Q: An arginine on one of the target's helices offers a positive charge right beside a hydrophobic patch. How does a binder meet such a site? The target is a DUF3368 domain-containing protein from Synechococcales: MVIADAGPLIGLARIGCLDLLRALFGGVTITAVVAAEIGIDAEPDVCADRRPGASAIAKAREAGWLSIVEPTAVPDVEPLNPGVDSGERTTIALALHWQAAGAQVLVIVDDRCGRAEARSRRLPIIGTAALLVVAKQQQLIPACAPLMAALREEGNYLSDGLVAAVLAEVDEA

The starting minibinder has 80 residues: GEKENRKIVRKLYDKAMKLFLKHLKKKGLDGASKDIQKYLFFAFLMHSLKPYIEKVSKETGISEQNVVTRLMVLFARENS

A: That arginine is the target's R115. The binder lays its second helix across the site, with the first and third contributing at the edges. Every structure here is modelled, so read each effect on binding as a prediction. Each design alters the parent sequence, meaning the best so far; replacements are in the binder, and their contact partners are in the target.

Q: Binder R77 touches R122 and makes a backbone hydrogen bond with it. How does R to F at position 77 affect the favourability of binding?

A: It is predicted to fall sharply. F77 rests against P124, the binder shifts, and its K27 loses a salt bridge to D171. The ring may pull the whole interface out of register.

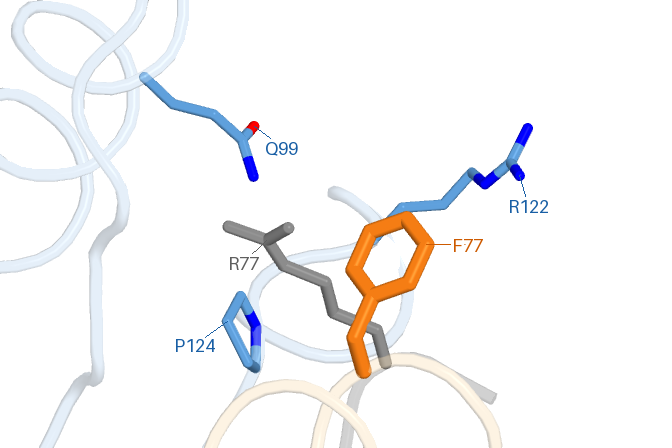
R to F at position 77, with the old binder overlaid on the new pose: old side chain gray, new orange, and target Q99, R122 and P124 blue. Only one of the repeated predictions is pictured each time, with dashes for its possible hydrogen bonds; some don't hold up in repeat predictions, and the text doesn't count them.

Q: Binder Y39 hydrogen-bonds to R115 and lies against A130 and L162, while F42 contacts F25, I126 and V134. How would Y to K at position 39 with F to M at position 42 change engagement?

A: Predicted engagement weakens greatly, and no reliable placement emerges. Lysine may repel R115 and methionine may fill the patch poorly, but their effects cannot be separated.

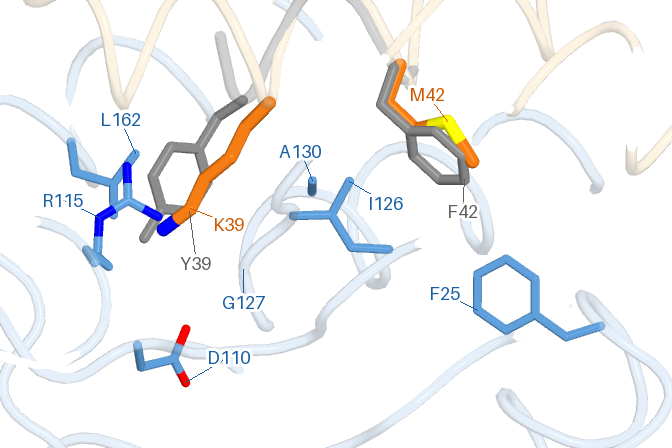
Y to K at position 39 and F to M at position 42, overlaid on the earlier pose, with target F25, R115 and I126.

Q: Binder loop residue L29 touches A165, A168 and E169. Is L to M at position 29 with Y to I at position 39 likely to make the binder stickier?

A: No, it is predicted to be far less sticky. Its placement is uncertain. Isoleucine cannot keep tyrosine's hydrogen bond to R115, which may matter, though methionine could contribute.

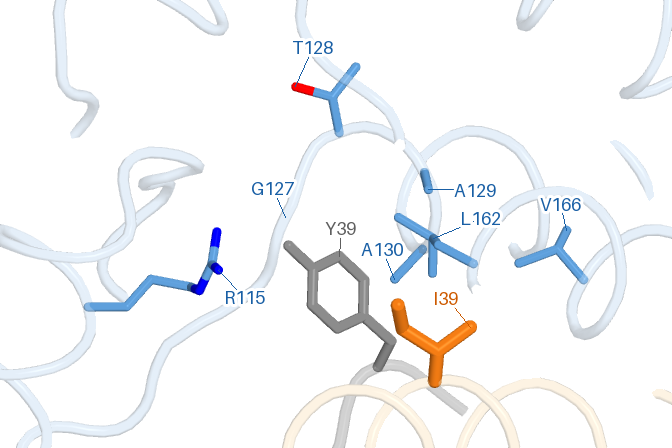
Y to I at position 39, with target R115, A130 and L162.

Q: What does Y to D at position 39, again beside R115, do to the favourability of binding?

A: It goes up in the prediction, and this becomes the parent sequence. D39 forms a salt bridge with R115, hydrogen-bonds to the G127 backbone and touches A130. A short carboxylate apparently suits these polar partners better than a bulky ring.

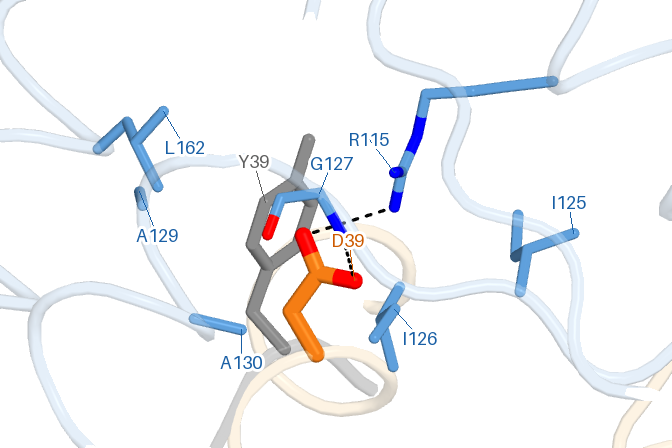
Y to D at position 39, with target R115, G127 and A130.

Q: Binder V73 touches P124, and S80 grazes R119 and R122. How would V to T at position 73 with S to N at position 80 change engagement?

A: Modelled engagement strengthens, and both are carried forward. T73 only brushes P124 and nearby residues, while N80 settles against R119. Asparagine's longer reach may help, but neither replacement appears alone.

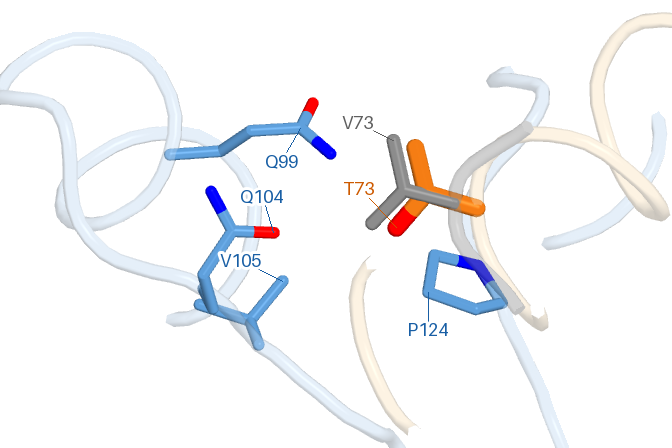
V to T at position 73, with target Q99, Q104, V105 and P124.

Q: Binder I36 lies against G161 and L162. Is I to F at position 36 likely to add stickiness?

A: No, it is predicted to be about unchanged, so the parent sequence stays. F36 reaches A129, A130, L162, A165 and V166, but binder L29 and N66 lose contacts, perhaps cancelling the gain.

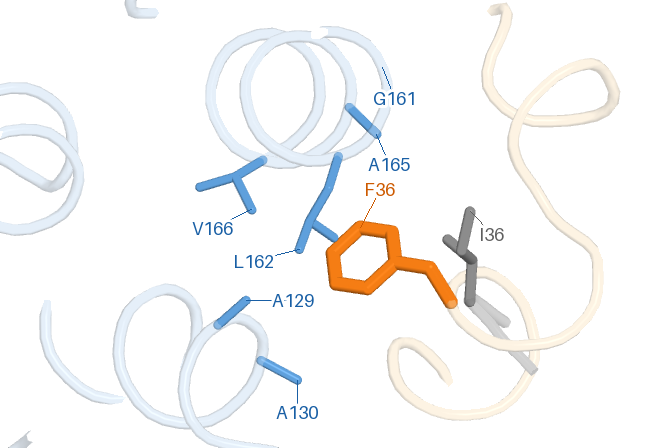
I to F at position 36, with target A129, A130, L162 and V166.

Q: Binder D39 pairs with R115, and F42 covers the hydrophobic patch. How is favourability affected by D to F at position 39 with F to S at position 42?

A: Computed favourability drops steeply. F39 finds nonpolar contacts, including L162 and V166, but forfeits the salt bridge, and S42 merely skims I125. Either loss could be responsible.

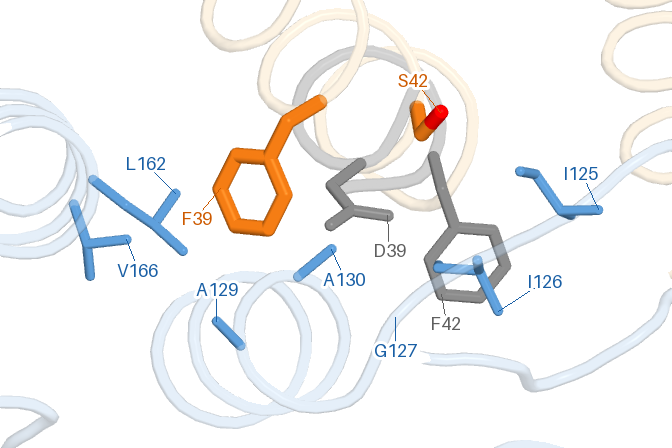
D to F at position 39 and F to S at position 42, with target I125, I126, A130 and L162.

Q: Binder L40 touches E169. How would L to Q at position 40, with F to Y at position 42 on the patch, change engagement?

A: It is predicted to weaken severely. Neither new residue holds a consistent contact, and binder H23 and I36 also lose packing. Burying added polar groups may be costly at either position.

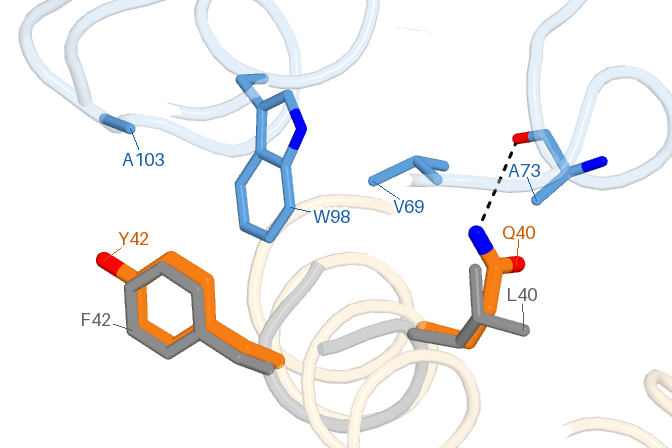
L to Q at position 40 and F to Y at position 42, with the old binder overlaid on the new pose near target V69, A73, W98 and A103.

Q: Binder H47 rests against Q137. Is H to N at position 47 likely to make it stickier?

A: No, predicted stickiness is much the same, and H47 stays. N47 also meets Q137, suggesting that either polar side chain serves.

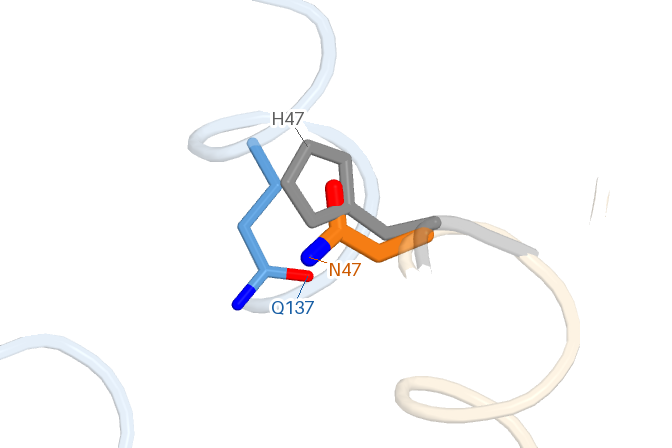
H to N at position 47, with target Q137.

Q: Binder T69 contacts Q104 and V105. How does T to N at position 69 affect favourability?

A: It is essentially unaffected in the model, so the parent sequence stands. N69 keeps both contacts and adds a hydrogen bond to the Q104 backbone, which may only repay the cost of shedding water.

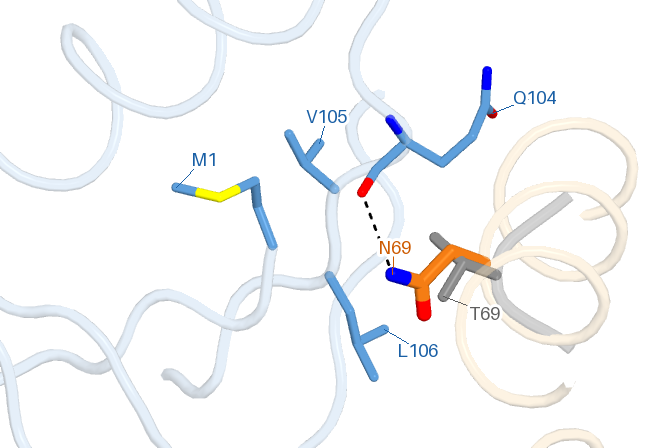
T to N at position 69, with target Q104, V105 and L106.

Q: Binder K27 bonds to the E169 backbone and pairs with D171, while L40 touches E169. How would K to N at position 27 with L to R at position 40 change engagement?

A: Predicted engagement is far weaker. R40 gains a salt bridge to E169 and a hydrogen bond to the A165 backbone, but N27 has no lasting contact, and binder H23 and L29 lose packing. The new pairing seemingly cannot offset the disruption along this edge.

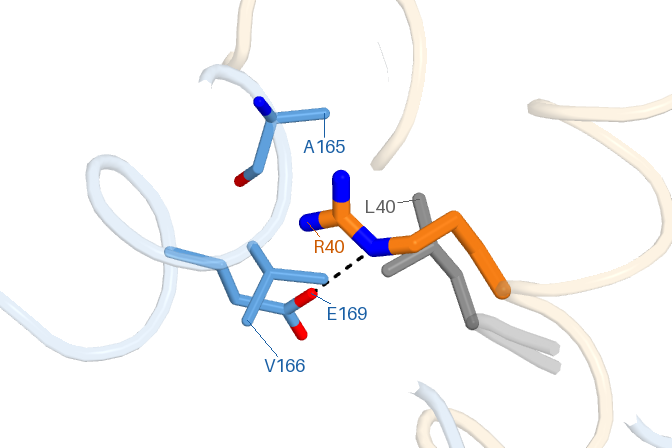
L to R at position 40, with target A165, V166 and E169.

Q: Binder A43 touches V133, and R70 touches Q104. Is A to K at position 43 with R to A at position 70 likely to add stickiness?

A: No, this design is predicted to be less sticky. K43 spreads over V133, V134 and Q137 and pairs with E169, while A70 makes a backbone hydrogen bond with Q104. Binder K27 loses its bonds to E169 and D171, so the lysines may compete, though removing R70 could also matter.

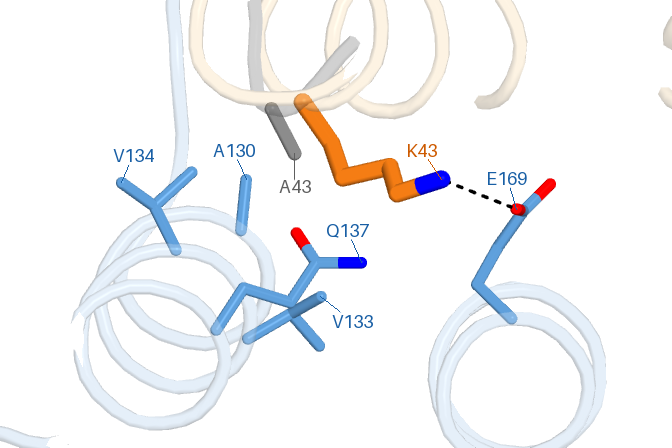
A to K at position 43, with target V133, V134, Q137 and E169.

Q: Binder K38 touches I125, and T69 meets Q104 and V105. How is favourability affected by K to Q at position 38 with T to I at position 69?

A: It is predicted to rise, and both join the parent sequence. Q38 hydrogen-bonds to the I125 backbone, I69 extends its packing to L106, and binder N80 gains a hydrogen bond to R119. Less positive charge near R119 and better nonpolar coverage are both plausible reasons.

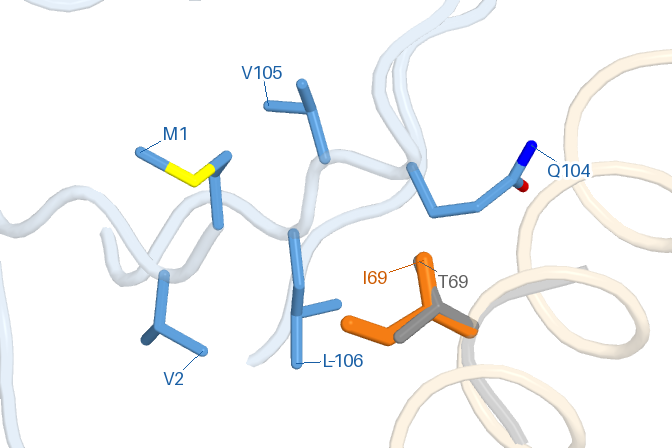
T to I at position 69, with target Q104, V105 and L106.

Q: How would I to E at position 36, where isoleucine touches G161 and L162, change engagement?

A: Computed engagement is about level, and I36 stays. E36 keeps those contacts and hydrogen-bonds to the L162 backbone. The spot is probably open enough to accommodate a charge.

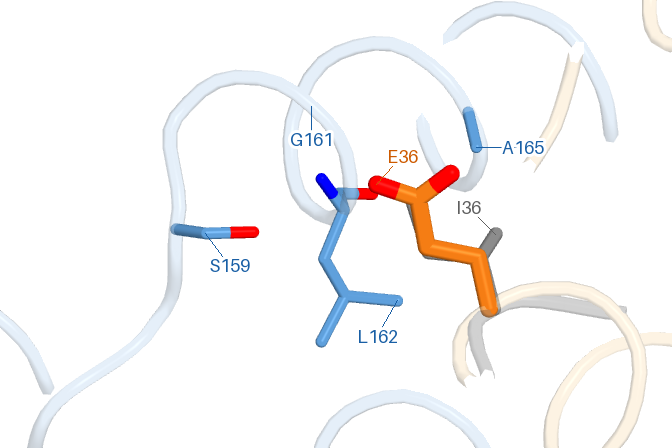
I to E at position 36, with target G161, L162 and A165.

Q: Binder H23 touches E169 and hydrogen-bonds to it. Is H to K at position 23 likely to make it stickier?

A: No, little change is expected, and H23 remains. K23 forms a salt bridge with E169, apparently an even trade.

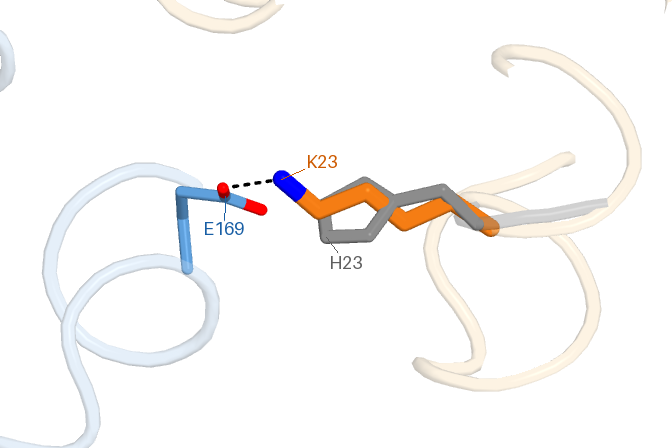
H to K at position 23, with target E169.

Q: Binder I36 contacts G161 and L162, and N79 grazes R119. What do I to V at position 36 and N to Q at position 79 do to favourability?

A: The prediction hardly moves, and neither is kept. V36 retains L162, while Q79 has no stable partner. The contacts given up probably contribute little.

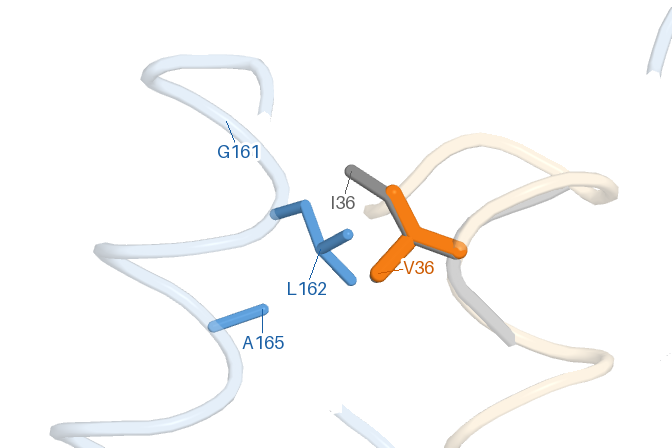
I to V at position 36, with target G161, L162 and A165.

Q: Binder D35 forms salt bridges with R115 and R119, and M46 touches V134. How would D to E at position 35 with M to R at position 46 change engagement?

A: Predicted engagement is about the same, so the parent sequence holds. E35 touches both arginines but pairs only with R115; R46 keeps V134 and hydrogen-bonds to the L24 backbone. A loss and a gain may balance, or both may be minor.

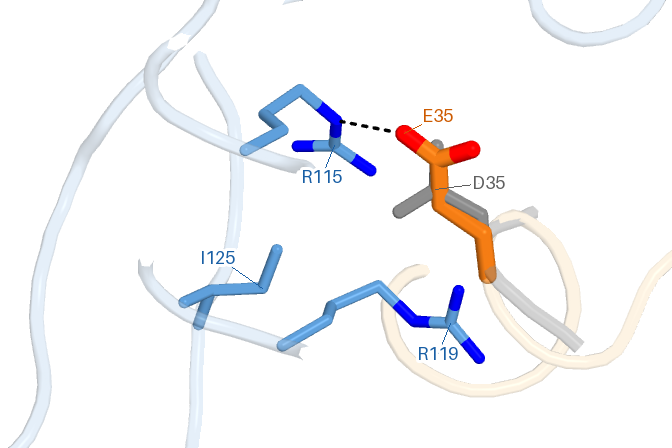
D to E at position 35, with target R115, R119 and I125.

Q: Which design is best overall?

A: The one carrying Q38, D39, I69, T73 and N80. It is predicted to bind far better than the start, with a confidently modelled interface: GEKENRKIVRKLYDKAMKLFLKHLKKKGLDGASKDIQQDLFFAFLMHSLKPYIEKVSKETGISEQNVVIRLMTLFARENN

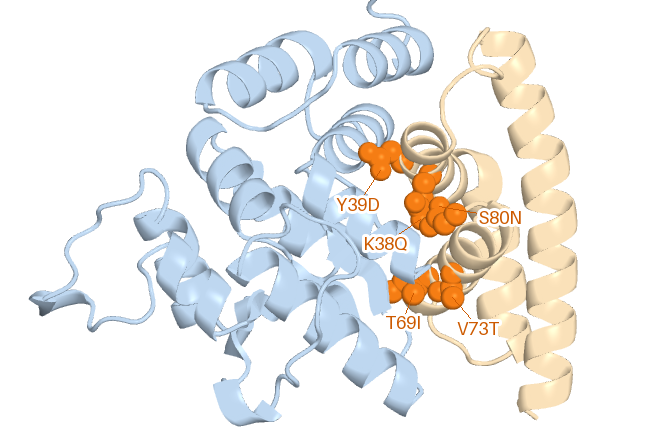
The whole final complex, target pale blue and binder pale orange, with side chains that differ from the start as orange spheres.

Q: What does this target want from a binder?

A: The predictions favour acidic residues at binder positions 35 and 39, facing the target's R115 and R119. D39 has the clearest support, as the only improvement made by a lone replacement. They also favour keeping F42 against target F25, I126 and V134, and K27, L40 and a small residue at 43 around target V133, E169 and D171, although that evidence comes from paired replacements.

Q38 beside the target's I125 backbone and a nonpolar I69 against L106 are favoured together, as are the polar T73 and N80. Binder positions 23, 36 and 47 tolerate the alternatives seen without predicted gain.

The models argue against phenylalanine at 77, and against designs that shrink F42 or make it more polar, put lysine or a purely hydrophobic residue at 39, or add positive charge at 40 or 43 while giving up the contacts of binder K27.